# A nanobody interface with a putative pre-16S rRNA nuclease

Target, a putative pre-16S rRNA nuclease from Flavobacteriales: MGRILALDYGKVRTGIAVTDTLNLIASGLTTVRTTELFDFLGEYLKKEEVETLVVGEPRQMQDKPSESEVHIAKFLAEFSKKYPEIKVARQDERFTSKLALRSMIEGGMKKKKRRDKALVDEISATLILQAYLERI

Starting nanobody: EVQLVESGGGVVQPGGSLRLSCAASGFTFYTHRMSWVRQAPGKGPEWVSSIDALGYNTLYADSVKGRFTISRDNSKNTLYLQMNSLRPEDTALYYCAKENVITLTFEYSSQGTLVTVSS

The predicted pose of the binder on its target:
């Protein structure tokens, strides 16, 4: 069974989360610079079997047309050409990702979030993946 | 069950160095974010440093930044903390911990490894 990989795709940084081999539990994996994302994927996908890539879907709070969604669409077009065997899914971030991330920041992240943006992105990717797992 | 076994503590003079190790088992080490947490006598736990599952991103408490280096070897299921320029206020029982990034909780052993910095 291939793992599910999730991205919180950003212009500068991309947070990454992955499931266990049974696709039951979402875990934060890392954050990479977005310019290095394909290099990371090339290396990671050699070592780990992935069946589905989930990418967050930024929504109307960012006011359509989203600049982020344009970059995501371009990334996904290239990804699908390179890895046609891996399914691509989108996960709506409107209510689960933003609210959960804000709650975690307010409720428990005070010390560590002295402001590691990479950690915040990793958490966001994990929440995206967790929401996707609950849907399927 | 999760097992974390720390080692490498000891008594050292101010300005000295120590390298702590943590052998991990009972979970898939290479998919989990890890931390070092310390507890000085009579004080509560203090987070020291964290590293993501693949070792790409690290984070340090301000009190240790520039002096401590966290690292991991996923092929050996081992977490490390290189501690340089040690100060008396670094005296503490040091624990490695498995992080849950969603709940912001730590899972660590009851043992730890003792670091004493004294003249």
């Amino acid at each position: 069974m291939g793992r599910i990989l999730a991205l919180d795709y950003g212009k500068v940084r991309t947070g990454i989360a992955v499931t266990d081999t049974l696709n039951l539990i979402a875990s934060g994996l890392t954050t990479v610079r977005t310019t290095e994302l394909f290099d990371f994927l090339g290396e990671y996908l050699k070592k780990e079997e992935v069946e589905t890539l989930v990418v967050g879907e930024p929504r109307q709070m960012q006011d359509k047309p989203s600049e982020s969604e344009v970059h995501i669409a371009k990334f996904l077009a290239e990804f699908s050409k390179k890895y046609p065997e891996i399914k691509v899914a989108r996960q709506d971030e409107r209510f689960t990702s933003k609210l959960a991330l804000r709650s975690m920041i307010e409720g428990g992240m005070k010390k560590k979030k002295r402001r590691d943006k990479a950690l915040v992105d990793e958490i966001s990717a994990t929440l995206i993946l967790q929401a996707y797992l609950e849907r399927i | 069950e999760v097992q974390l076994v720390e080692s490498g503590g000891g008594v050292v003079q101010p300005g000295g160095s120590l390298r702590l190790s943590c052998a991990a088992s009972g979970f898939t080490f290479y998919t989990h974010r890890m931390s070092w947490v310390r507890q000085a006598p009579g004080k509560g736990p203090e987070w020291v440093s964290s590293i993501d599952a693949l070792g790409y991103n690290t984070l340090y408490a301000d009190s240790v930044k520039g002096r401590f280096t966290i690292s991991r070897d996923n092929s050996k299921n081992t977490l490390y903390l290189q501690m340089n320029s040690l100060r008396p206020e670094d005296t503490a029982l040091y624990y490695c911990a498995k992080e849950n990034v969603i709940t912001l909780t730590f899972e660590y052993s009851s043992q730890g490894t003792l670091v004493t910095v004294s003249s």

The site combined a strand around target Ser27 to Thr31 with a helix running through Ala118 to Gln130. The binder's second variable loop, CDR2, lay along the strand, while its CDR3 rested on the helix. Numbering is sequential along each chain, rather than by an antibody scheme. All structures and binding changes were computed, not measured in the lab.

## The strand and its surroundings

When A53F was introduced, the predicted verdict for binding was severe impairment. Binder Ala53 had packed against target Leu29 and made a backbone-to-backbone hydrogen bond with it. With phenylalanine there, the binder could not be placed reliably, probably because such closely paired backbones left no room for a ring.

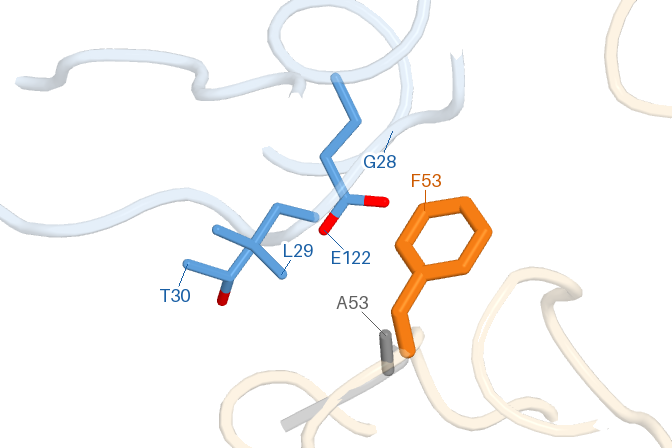
A53F beside target Gly28, Leu29, Thr30 and Glu122, with the old side chain gray, the new one orange and target residues blue. In every panel, a dashed line is a polar contact in that particular model; the discussion ignores those that don't recur across predictions.

Under R33F and D52N, predicted binding was far worse. Binder Arg33 had lain against target Leu119 and formed a salt bridge with Glu122, while binder Asp52 had hydrogen-bonded to target Thr30. The mutant lacked both charges and had no dependable pose, so either edit could have been responsible.

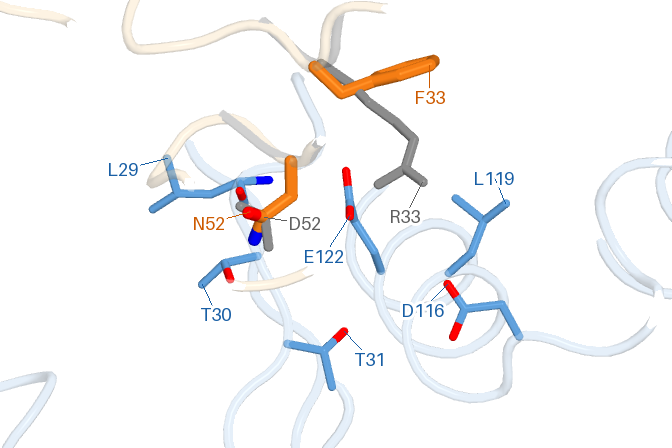
R33F and D52N laid onto the earlier pose, near target Thr30, Leu119 and Glu122.

Y30S and T31I, in the binder's CDR1, strengthened predicted binding. Tyr30 had hydrogen-bonded to target Arg3 and packed against Glu48, whereas Ser30 only grazed target Leu29. Next door, the loosely engaged Thr31 became an isoleucine that packed against target Val18, Asp20 and Ser27, with a backbone hydrogen bond to Ser27. That gain plausibly outweighed the lost tyrosine contacts, although the edits were not separated here. Both entered the working design, the baseline for subsequent comparisons.

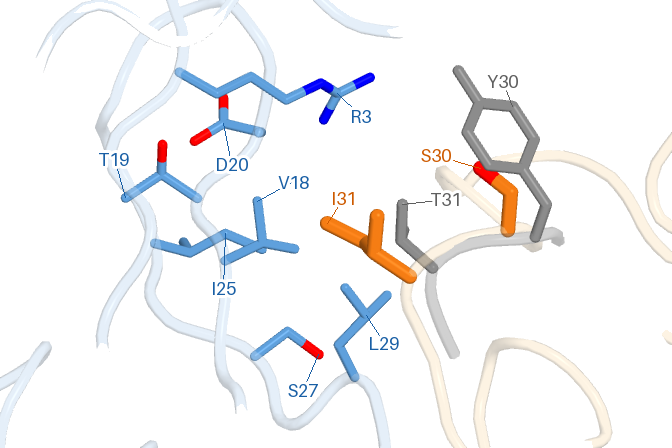
Y30S and T31I among target Arg3, Val18, Asp20, Ser27 and Leu29.

With R33K and D52P introduced, the prediction was a large impairment of binding. No trustworthy pose remained to show the former contacts with target Glu122 and Thr30. Lysine kept the charge but lacked arginine's reach, and proline both removed a hydrogen-bonding group and may have distorted CDR2.

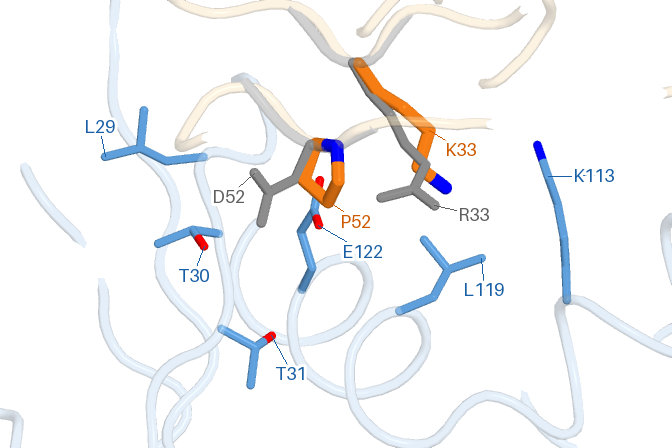
R33K and D52P superimposed on the earlier pose, with target Thr30, Leu119 and Glu122.

## Between strand and helix

Under D52L and I102L, modelled binding was much worse, and the binder's placement became uncertain. Leucine could not reproduce the side-chain hydrogen bond from binder Asp52 to target Thr30. The second edit moved the branch point of binder Ile102, which had rested on target Thr126 and Leu127, but its share of the loss was unresolved.

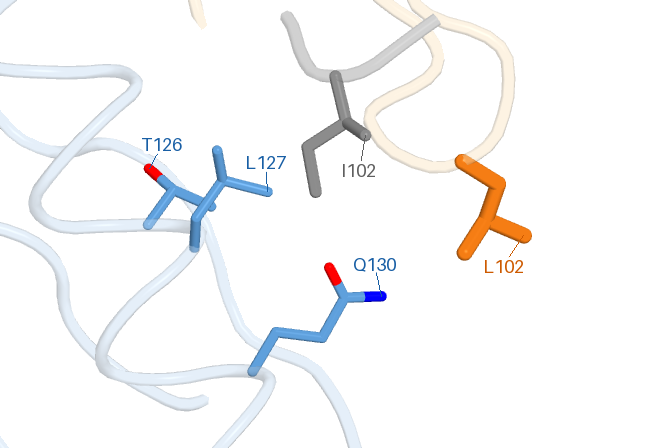
I102L laid onto the earlier pose, beside target Thr126, Leu127 and Gln130.

V101Y and F106L, in CDR3, greatly weakened predicted binding. Binder Val101 had packed against target Ile123; tyrosine also reached Ser27, Gly28 and Thr126 and hydrogen-bonded to Glu122. However, binder Leu106 did not maintain phenylalanine's contact with target Met109, and binder Ile102 came away from target Thr126. Crowding by tyrosine or loss of the phenylalanine could have outweighed the added contacts.

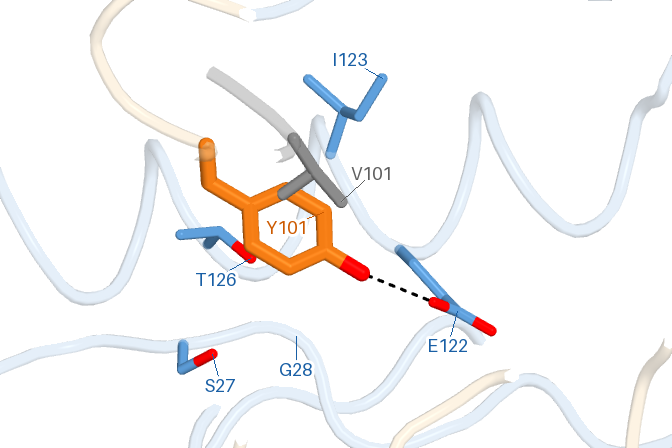
V101Y among target Ser27, Gly28, Glu122, Ile123 and Thr126.

When D52S was introduced alone, the computed verdict was severe impairment, with no convincing bound arrangement. Binder Asp52 had sat near target Glu122, so removing its negative charge might have looked helpful. I would infer that its hydrogen bond and fit against target Thr30, or its support of the loop's shape, mattered more than that repulsion.

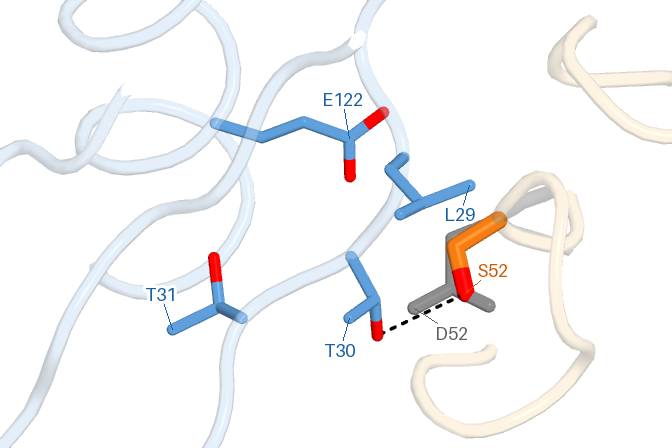
D52S near target Leu29, Thr30, Thr31 and Glu122.

Under A53Y, predicted binding was far worse. Binder Ala53's backbone pairing with target Leu29 gave way to an unreliable pose. Tyrosine behaved like phenylalanine, again suggesting too little space for an aromatic ring.

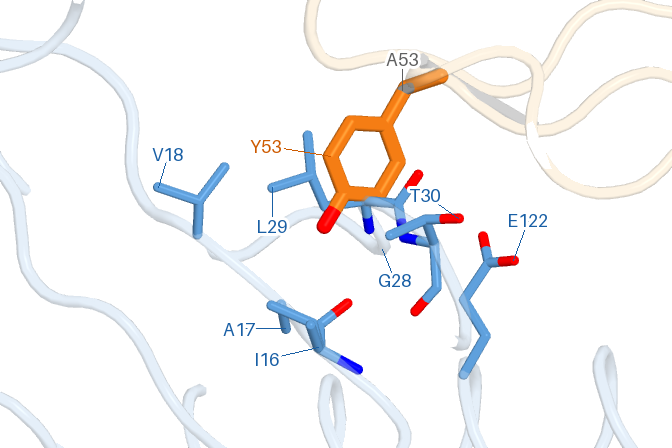
A53Y superimposed on the earlier pose, near target Val18, Gly28, Leu29 and Thr30.

S50W in the binder weakened predicted binding. Ser50 had made no consistent target contact, whereas tryptophan reached target Asp116 and Leu119. The pose shifted, and binder Asn57 gained packing against target Ala118. Accommodating the indole may have compromised the overall fit, since the added contacts alone did not explain a loss.

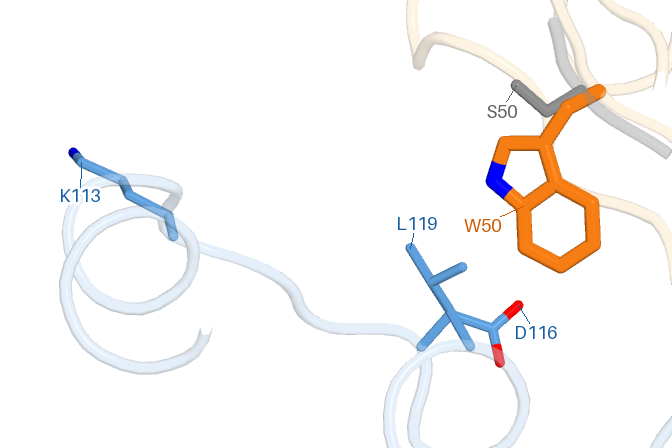
S50W beside target Lys113, Asp116 and Leu119.

With H32N and D52N introduced, the predicted result was a large impairment, and no reliable complex emerged. Binder His32 had only brushed target Ile25 and Ser27, while binder Asp52 had bonded to target Thr30. This fitted a need for aspartate over even its similarly shaped amide, though H32N could also have contributed.

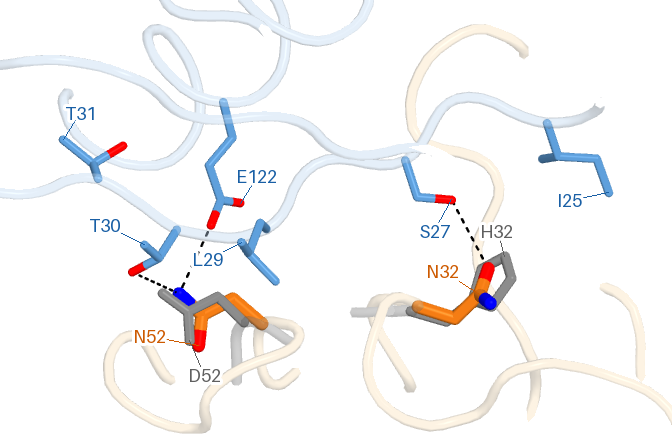
H32N and D52N with target Ile25, Ser27, Thr30 and Glu122.

Under V101L, predicted binding was better. Leucine kept valine's contact with target Ile123 and extended to Glu122 and Thr126, while binder Leu104 gained packing against target Ile123. A modestly longer aliphatic side chain seemed to fill the space beside the helix without tyrosine's bulk. V101L joined the working design.

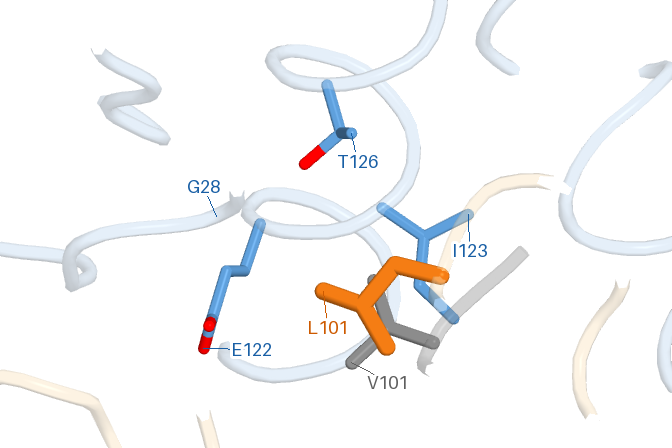
V101L beside target Gly28, Glu122, Ile123 and Thr126.

## CDR1 and CDR2 along the strand

I31L and D52R in the binder sharply weakened predicted binding and left its position unresolved. Ile31 had fitted against target Val18, Asp20 and Ser27, and Asp52 against target Thr30. Arginine might have attracted target Glu122, but its length or the altered branching at binder position 31 may have spoiled the fit.

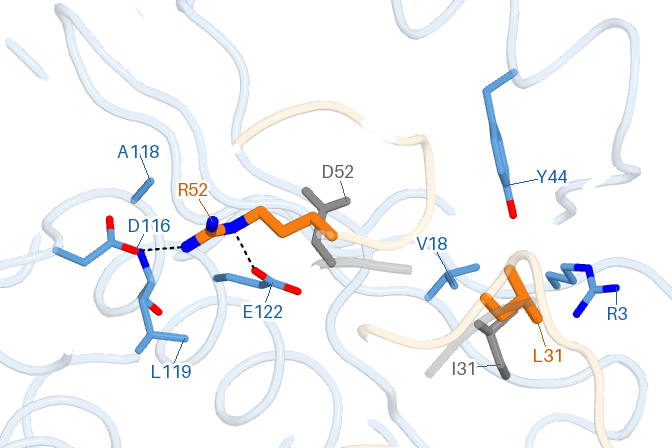
I31L and D52R with target Arg3, Val18, Leu119 and Glu122.

When H32S and N57S were introduced, the modelled verdict was impairment. Binder position 32 remained only lightly engaged. Binder Asn57 had hydrogen-bonded to target Thr30 and the backbone of Thr31, whereas the shorter serine held no lasting contact. That loss was the likelier cause, though it was not isolated.

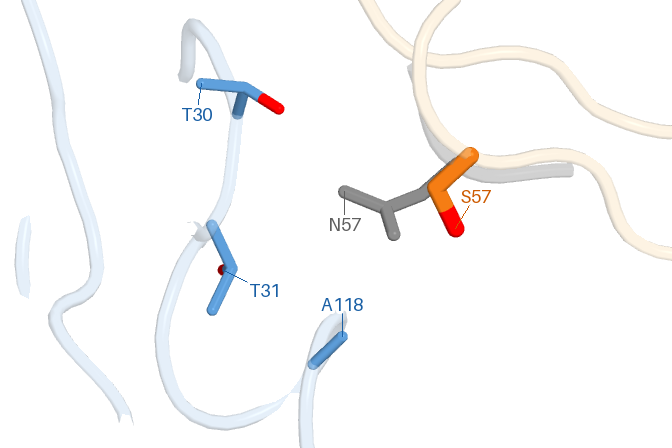
N57S near target Thr30, Thr31 and Ala118.

Under I31V and L59I, predicted binding was worse. Binder Val31 kept packing against target Val18 and Ser27 but lost the Asp20 contact and the backbone hydrogen bond. Binder Ile59 retained target Asp116 and added Leu119, and binder His32 gained a hydrogen bond to target Ser27. The trimmed side chain at 31 offered a plausible explanation, without excluding an effect of L59I.

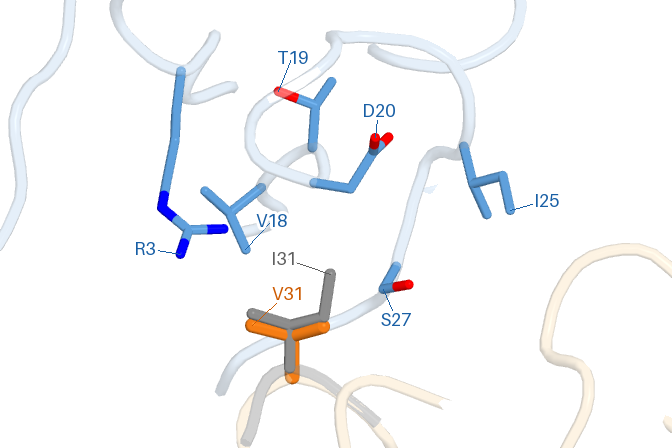
I31V among target Val18, Asp20, Ile25 and Ser27.

## CDR3 on the helical face

I102M in the binder weakened predicted binding. Methionine kept isoleucine's contacts with target Leu127 and Gln130 and added Thr126. Meanwhile, binder Leu101 lost target Thr126 and binder Leu104 lost target Ile123, suggesting that methionine gained its contact at its neighbours' expense.

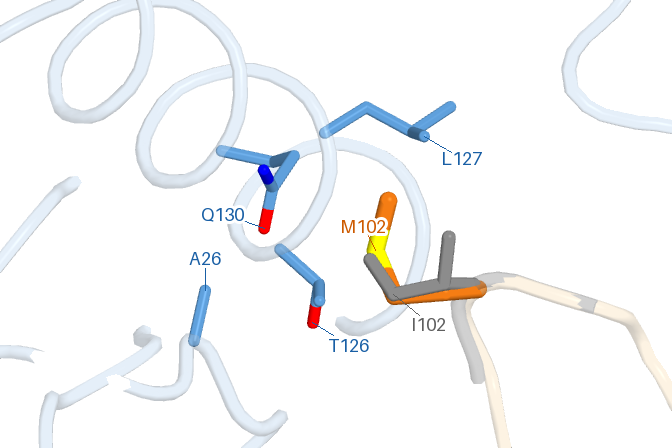
I102M beside target Thr126, Leu127 and Gln130.

With I31T and L104W introduced, the prediction was severely impaired binding. Threonine at binder position 31 only skimmed the surface where isoleucine had packed and hydrogen-bonded. Binder Trp104 reached the same target residues as leucine, namely Ser103, Met104, Met109 and Ile123, while binder Leu101 lost target Thr126. Both a looser CDR1 and a crowded CDR3 could have contributed.

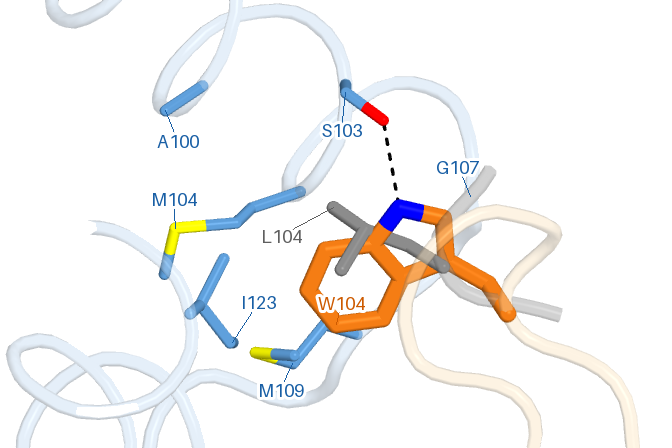
L104W among target Ser103, Met104, Met109 and Ile123.

## The whole interface

The best design carried Y30S, T31I and V101L, and its predicted binding was far better than the start's, with a confidently modelled interface.

Final nanobody: EVQLVESGGGVVQPGGSLRLSCAASGFTFSIHRMSWVRQAPGKGPEWVSSIDALGYNTLYADSVKGRFTISRDNSKNTLYLQMNSLRPEDTALYYCAKENLITLTFEYSSQGTLVTVSS

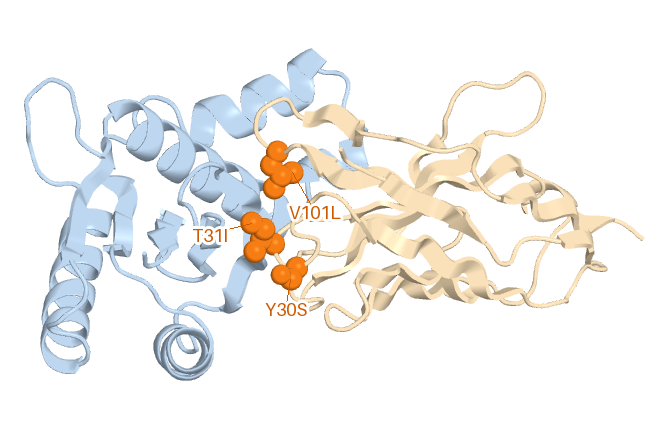
The final complex, with the target pale blue, the binder pale orange and the side chains changed by Y30S, T31I and V101L as orange spheres.

Along the target strand, the predictions favored a close, hydrogen-bonded fit: a small Ala53 against target Leu29, Asp52 at target Thr30 and, less certainly, Asn57 spanning target Thr30 and Thr31. Binder Leu54 and Tyr56 covered target Phe40 but were never varied. Binder Arg33 supplied the salt bridge to target Glu122, although it was only ever changed together with Asp52.

Elsewhere, the predictions favored aliphatic side chains of particular size and shape: Ile31 by target Val18 and Ser27, Leu101 by target Ile123 and Thr126, Ile102 by target Leu127, and probably Leu104 by target Met104 and Met109. They argued against aromatic residues at binder position 53, tryptophan at 50, replacing Asp52, and enlarging CDR3 side chains so much that their neighbours lost contact.